The target was a bacterial addiction module antidote protein of the HigA family.

Target sequence: MVKNGMRPVHPGEILLEEFMKASAPPINANTLAKALEVPANRITAIIKGQRGITGDTAVRLAAFFNTTAEFWMNLQNAYDLCLAQRALPEKIRKHIEEKRGLLVSA

Starting nanobody sequence: EVQLVESGGGLVQPGRSLTLSCAASGFIIESLFAGWYRQAPGKQRELVAAIRGRAIYYADSVKGRFTISRDNAKNSIYLQMNSLRPEDTALYYCAAKDYPSDDSKRYWGQGTQVTVSS

This is the structural model for those sequences.
Amino acid sequence: MVKNGMRPVHPGEILLEEFMKASAPPINANTLAKALEVPANRITAIIKGQRGITGDTAVRLAAFFNTTAEFWMNLQNAYDLCLAQRALPEKIRKHIEEKRGLLVSA
Amino acid sequence: EVQLVESGGGLVQPGRSLTLSCAASGFIIESLFAGWYRQAPGKQRELVAAIRGRAIYYADSVKGRFTISRDNAKNSIYLQMNSLRPEDTALYYCAAKDYPSDDSKRYWGQGTQVTVSS
Repeated sequence: MVKNGMRPVHPGEILLEEFMKASAPPINANTLAKALEVPANRITAIIKGQRGITGDTAVRLAAFFNTTAEFWMNLQNAYDLCLAQRALPEKIRKHIEEKRGLLVSA
Repeated sequence: EVQLVESGGGLVQPGRSLTLSCAASGFIIESLFAGWYRQAPGKQRELVAAIRGRAIYYADSVKGRFTISRDNAKNSIYLQMNSLRPEDTALYYCAAKDYPSDDSKRYWGQGTQVTVSS
């Protein structure tokens, strides 16, 4: 079955499903927020897809889950690019391409 | 419809290397949270390595020894396992979760056995 692989996947989905729920015992948003020393609403907004992961959050998540901070920032980057690519009309992409400059160096 | 097929397991001596492969069909592996899990007898299945886009995760027990990679043209992921130890002995599963899907289903391969013994 071909999946809807172009859907933007918010990094909060990965945080919730692969880290919080997959922990033993599972970690809820309030517990994680206390461990990260951030307000609880930051974590709830992220897992609901209402707030992105910033560098500050990425460093805190990396410390707690023993990941790299880059892991989280790469997930955020993929989400942002997916959103932007889906939003860009094909006509506008082609108009931009018509204006390509020649890259030169000194 | 959706299939994940592992290969590359076997019996090896400590300190040697193996490469596991997982070929996917029925979805595009680039768009998934995909990775390798392992389960030794009597133990819980644990996530060993995962990849989504450019995001890569390794469990502490394998950092520096194992490398996950993805080949989008072959719709496959790989696990390069170097410096194998007896404690790496386990059934290794390829798994993927399609986050665009609402069913929350994780797809699993059949598993490939890795045995590290003298």

Every structure and outcome here was computed from models of the binding interface, and none was measured.

## Trial 1: A55T

We began in the nanobody's CDR2 with A55T, which was predicted to bind far worse than the starting design. Alanine's methyl group had rested against F71 and L75 on a target helix. With threonine, the binder could not be placed reliably. A branched, partly polar side chain may have fitted poorly against that hydrophobic patch.

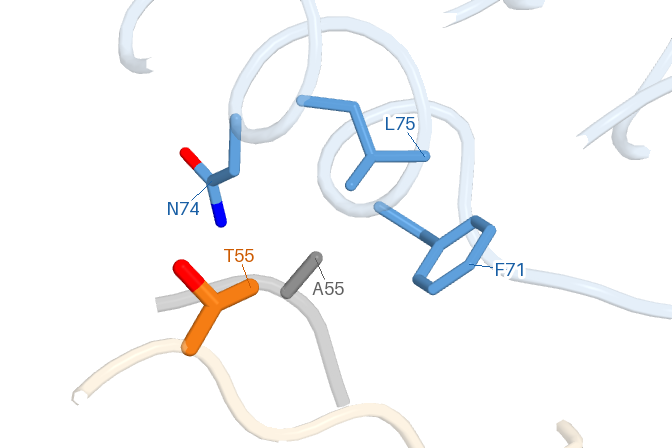
A55T is shown near target F71, N74 and L75, with the old side chain in gray, the new one in orange and target residues in blue. Throughout, dashed lines are the polar contacts of just the one model drawn; the description keeps to bonds found in a majority of the models.

## Trial 2: F33W

F33W, in CDR1 of the starting design, was expected to help greatly. Phenylalanine had touched the target's I14 and E18. Tryptophan kept those contacts, reached target F71 and formed a hydrogen bond to E18. Its larger ring system carries an NH donor that phenylalanine lacks, which plausibly suited a site where hydrophobic residues lay beside a carboxylate. This variant became the current lead.

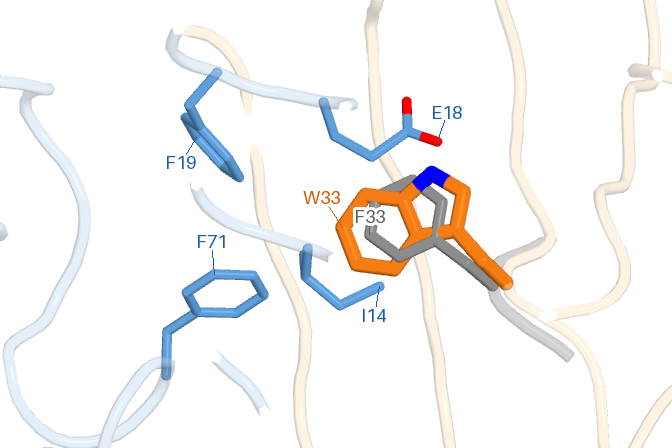
F33W is shown with target I14, E18, F19 and F71.

## Trial 3: P100W

In CDR3, P100W was predicted to be very harmful to the current lead. Proline had lain against R7, in the loop near the target's N-terminus. The tryptophan variant gave no trustworthy arrangement of the complex, so we could only infer that there was too little room for so bulky a ring.

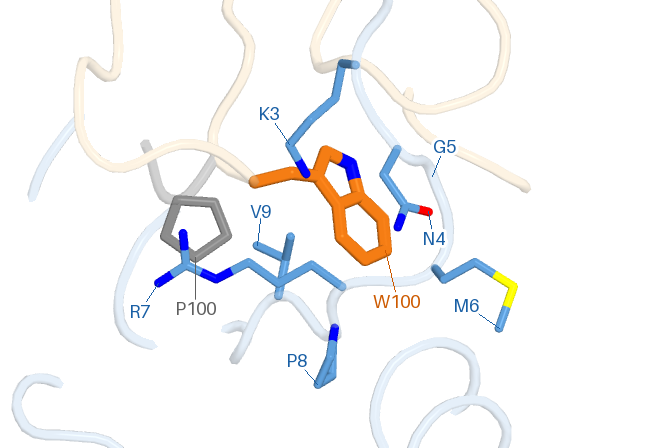
P100W is laid onto the earlier design's pose, beside target residues K3 through V9.

## Trial 4: P100G

At the same position, P100G was predicted to bind better. Where proline had simply touched target R7, glycine made backbone-to-backbone hydrogen bonds with M6 and R7. Glycine is flexible and has the backbone NH that proline lacks, which probably let the chains pair closely.

Elsewhere, the binder's S31 and the backbone of its I28 gained hydrogen bonds to target N4, and binder R54 settled against target N74. The current lead now carried F33W and P100G.

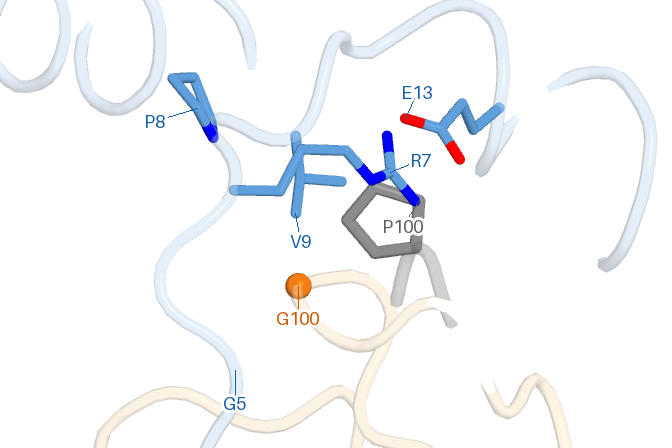
P100G is shown with target G5, R7, P8, V9 and E13.

## Trial 5: R52Y

R52Y, in CDR2, was predicted to be harmless, though no improvement. Arginine had leaned on the target's V9 and L75. Tyrosine did likewise and also reached I14, while binder R54 lost its packing against target N74. Either an aromatic ring or arginine's hydrocarbon stem seemed able to cover this patch. The current lead kept R52.

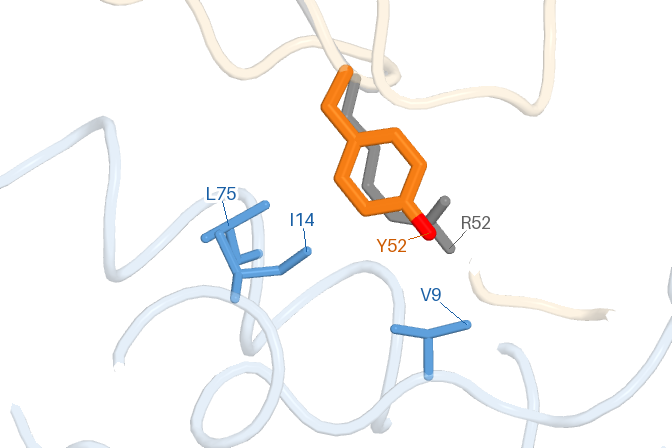
R52Y is shown with target V9, I14 and L75.

## Trial 6: D98Y

Back in CDR3, D98Y was expected to hurt badly. Aspartate had sat against target N4 and hydrogen-bonded to the backbone of G5. The tyrosine variant had no dependable placement, leaving no new contacts to inspect. A large aromatic group was presumably a poor substitute for a short hydrogen-bond acceptor.

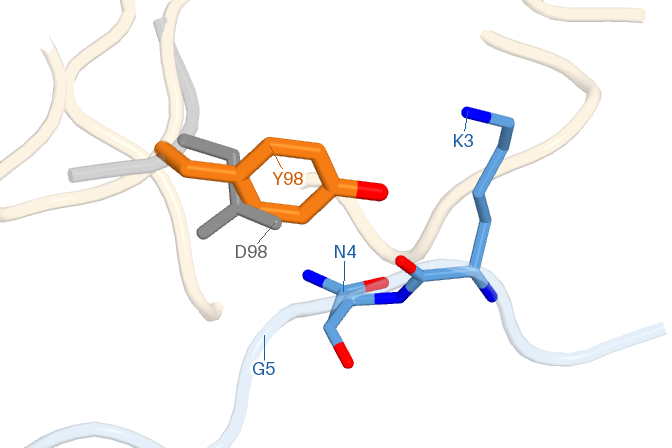
D98Y is laid onto the earlier design's pose, near target K3, N4 and G5.

## Trial 7: W33Y

With W33Y, the nanobody was predicted to bind far worse. Tyrosine still touched the target's I14 and E18, but gave up the F71 contact and the hydrogen bond to E18. Binder D98 also lost its bond to the backbone of target G5, so the cost in this design may have involved CDR3 as well as the edited site. Tryptophan stayed.

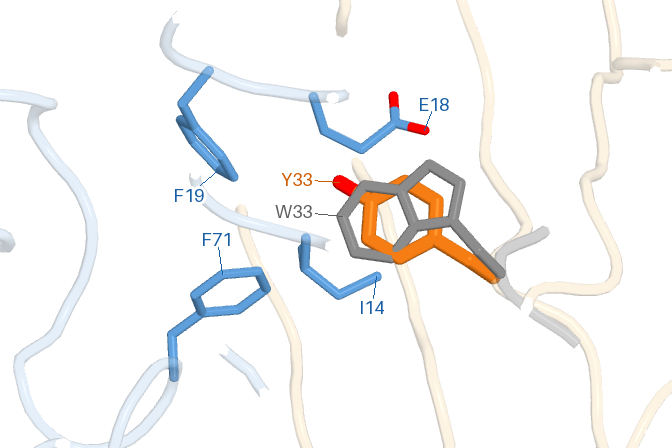
W33Y is shown with target I14, E18, F19 and F71.

## Trial 8: D98H

D98H was predicted to be very harmful. Aspartate had engaged the target's N4 and G5, whereas histidine found no stable partner, and the binder shifted. Binder S31 lost its hydrogen bond to target N4, and binder Y99 lost both its backbone bond to target R7 and its contact with E17. This suggested that aspartate helped hold the surrounding loops in position.

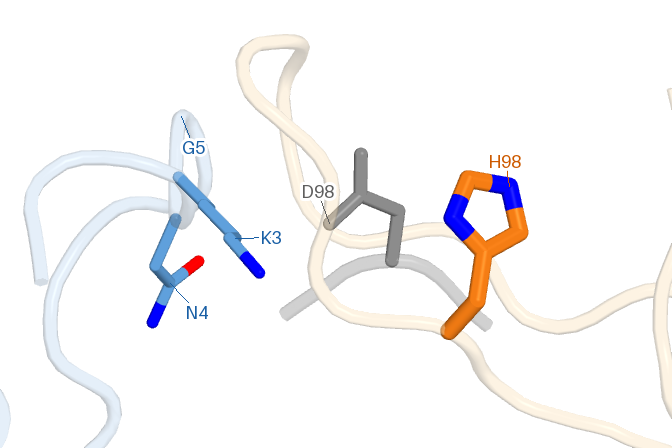
D98H is shown with target K3, N4 and G5.

## Trial 9: G100R

The G100R variant was predicted to bind far worse than the current lead. Arginine lay against target G5 and V9, but glycine's backbone pairing with M6 and R7 disappeared. So did the hydrogen bonds from binder I28 and S31 to target N4, and from binder D98 to target G5. The long side chain likely kept the backbones apart.

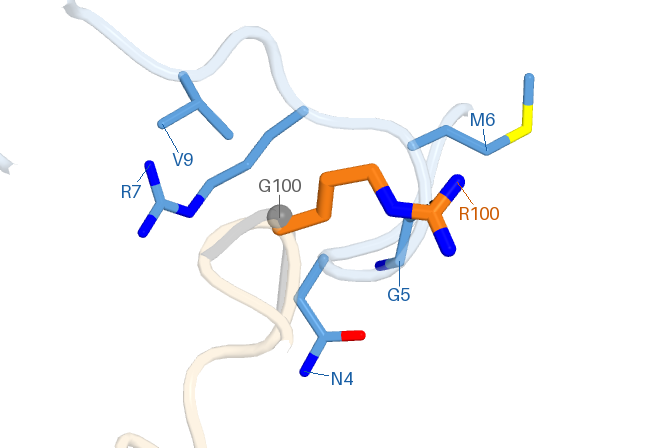
G100R is shown with target N4, G5, M6, R7 and V9.

## Trial 10: A55I

In CDR2, A55I was expected to hurt greatly. Isoleucine kept alanine's contacts with target F71 and L75 and added N74. However, binder R52 lost touch with L75, and binder R54 lost its packing and backbone hydrogen bond with N74. Even on a hydrophobic patch, extra bulk appeared to push the neighbors off the helix.

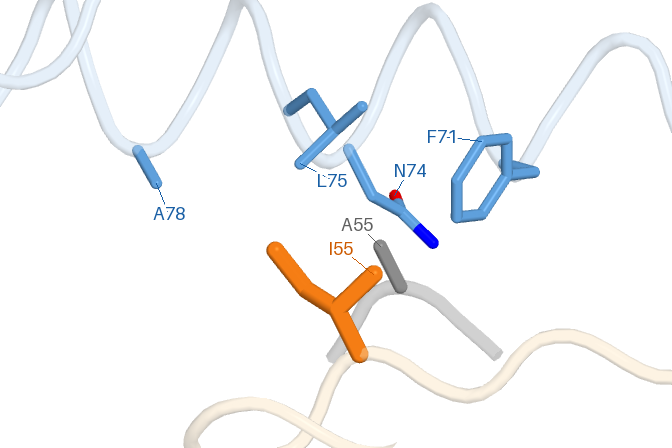
A55I is shown with target F71, N74, L75 and A78.

## Trial 11: D98Q

D98Q was predicted to bind far worse. The complex could not be modelled with confidence, so what became of aspartate's contacts with target N4 and G5 was unclear. Glutamine can form hydrogen bonds, but it is longer and uncharged. Together with tyrosine and histidine, it suggested that this position needed aspartate's short reach, its charge, or both.

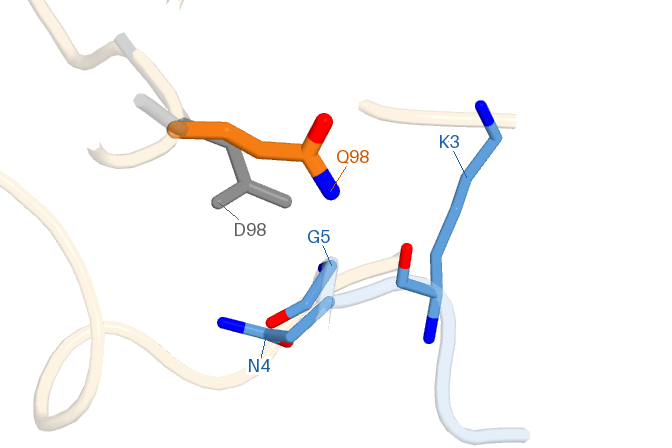
D98Q is laid onto the earlier design's pose, near target K3, N4 and G5.

## Trial 12: S31D

S31D, in CDR1, was predicted to be helpful. Serine had hydrogen-bonded to target N4, while aspartate only grazed it, so the local contacts did not explain the gain. Nearby, though, binder G26 acquired a backbone-to-backbone hydrogen bond with target K3, perhaps reflecting a better alignment of the loops. S31D joined F33W and P100G in the current lead.

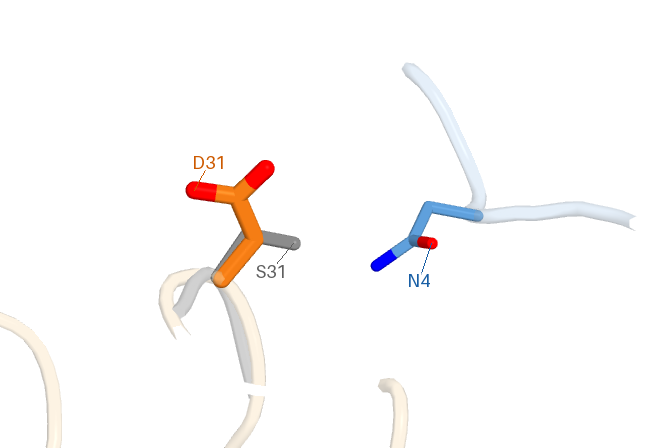
S31D is shown beside target N4.

## Trial 13: A55I

Applied to the current lead with D31 in place, A55I was again predicted to be very harmful. Alanine and isoleucine both touched target F71, N74 and L75. The variant gained a hydrogen bond from binder Y37 to target E18 and a salt bridge from binder K97 to target E17. Yet binder R52 again parted from L75, and binder R54 from N74. Unseating CDR2 apparently outweighed those gains.

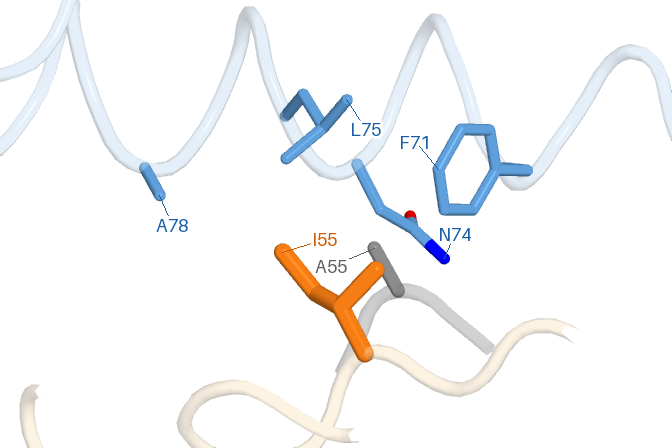
A55I is shown near target F71, N74, L75 and A78.

## Trial 14: D102R

The CDR3 charge reversal D102R was expected neither to help nor to hurt. Aspartate had only brushed target R7, and arginine made no lasting contact. The position probably lay too far toward the edge of the interface for its charge to matter, and the edit was not kept.

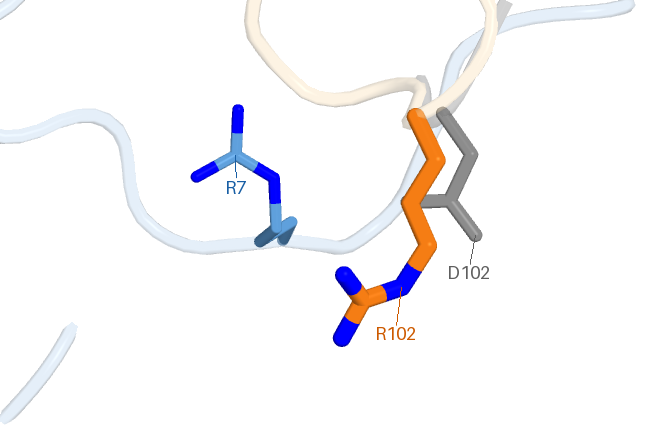
D102R is shown beside target R7.

## Trial 15: R54A

R54A, in CDR2, was predicted to bind about as well as the current lead. Like arginine, alanine rested against target N74 and hydrogen-bonded to it through the binder's backbone. Neither interaction seemed to need the long, charged side chain. With no advantage to the edit, R54 remained.

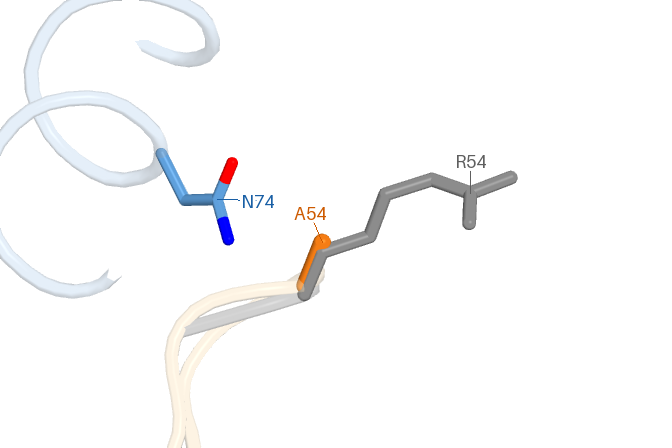
R54A is shown beside target N74.

## Trial 16: W33Y

W33Y, now in the design carrying D31, was predicted to be harmless but brought no gain. As before, tyrosine touched target I14 and E18 while losing the F71 contact and the E18 hydrogen bond. This time, binder D98 kept its bond to target G5, which may explain why the same edit cost so much less. The current lead retained W33.

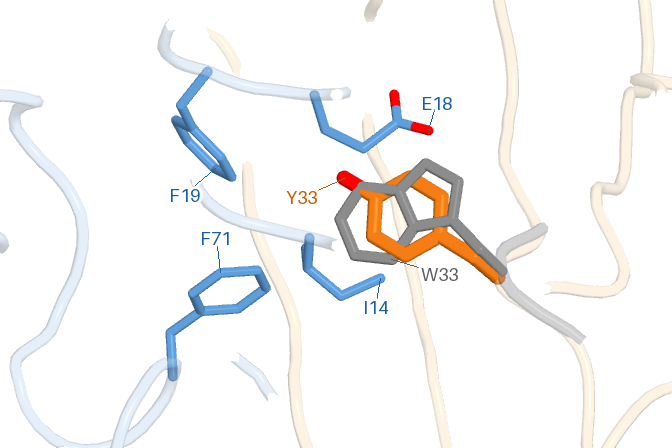
W33Y is shown near target I14, E18, F19 and F71.

## Trial 17: G100R

In that same background, G100R was predicted to bind worse. Arginine touched target M6 and V9, replacing glycine's backbone bonds to M6 and R7. The binder's G26, I28 and D98 also lost their hydrogen bonds to target K3, N4 and G5, respectively. Side-chain contact again seemed a poor trade for close backbone pairing, and glycine stayed.

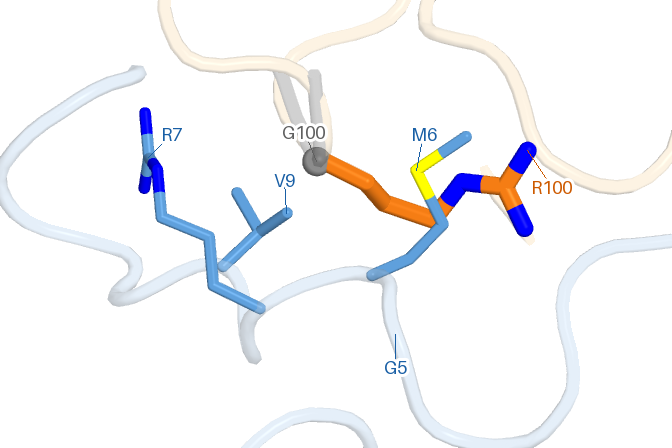
G100R is shown with target G5, M6, R7 and V9.

## The resulting design and what the target favored

The best design in the series carried S31D, F33W and P100G. It was predicted to bind far better than the start, and its interface was modelled with confidence.

Final sequence: EVQLVESGGGLVQPGRSLTLSCAASGFIIEDLWAGWYRQAPGKQRELVAAIRGRAIYYADSVKGRFTISRDNAKNSIYLQMNSLRPEDTALYYCAAKDYGSDDSKRYWGQGTQVTVSS

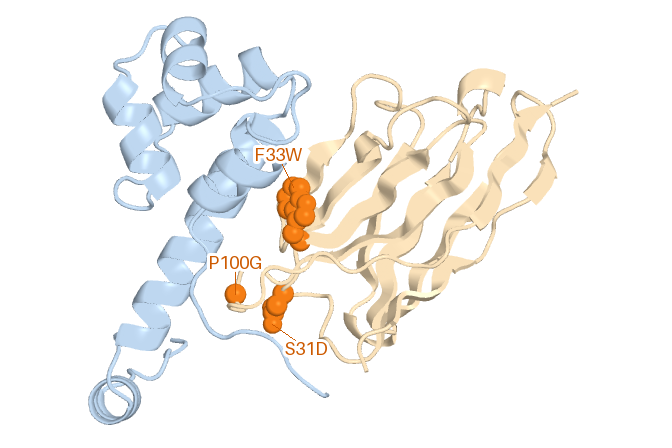
The whole final complex is shown with the target in pale blue, the binder in pale orange and the side chains that differ from the start as orange spheres.

Along the target's N-terminal loop, from K3 to R7, the predictions favored close hydrogen bonding through binder G26, I28, D98, Y99 and G100. Glycine did best at position 100, and aspartate at 98. Aspartate was also preferred to serine at 31, apparently for an indirect reason.

Against the target's helices, they favored an aromatic residue at binder position 33, facing I14 and E18. Tryptophan was the safest choice, as tyrosine matched it only when D31 was present. Binder position 55 did best with a small alanine against target F71 and L75. Binder Y99 and R106 also engaged target E18, binder Y57 covered target F19, T67 and F71, and framework D60 and K63 bonded to target N66, although none of these was varied.

The predictions left room for tyrosine at binder position 52, alanine at 54 and arginine at 102. They argued against enlarging A55, replacing D98 or putting a bulky side chain at 100, and more broadly against buying new side-chain contacts at the cost of backbone hydrogen bonds.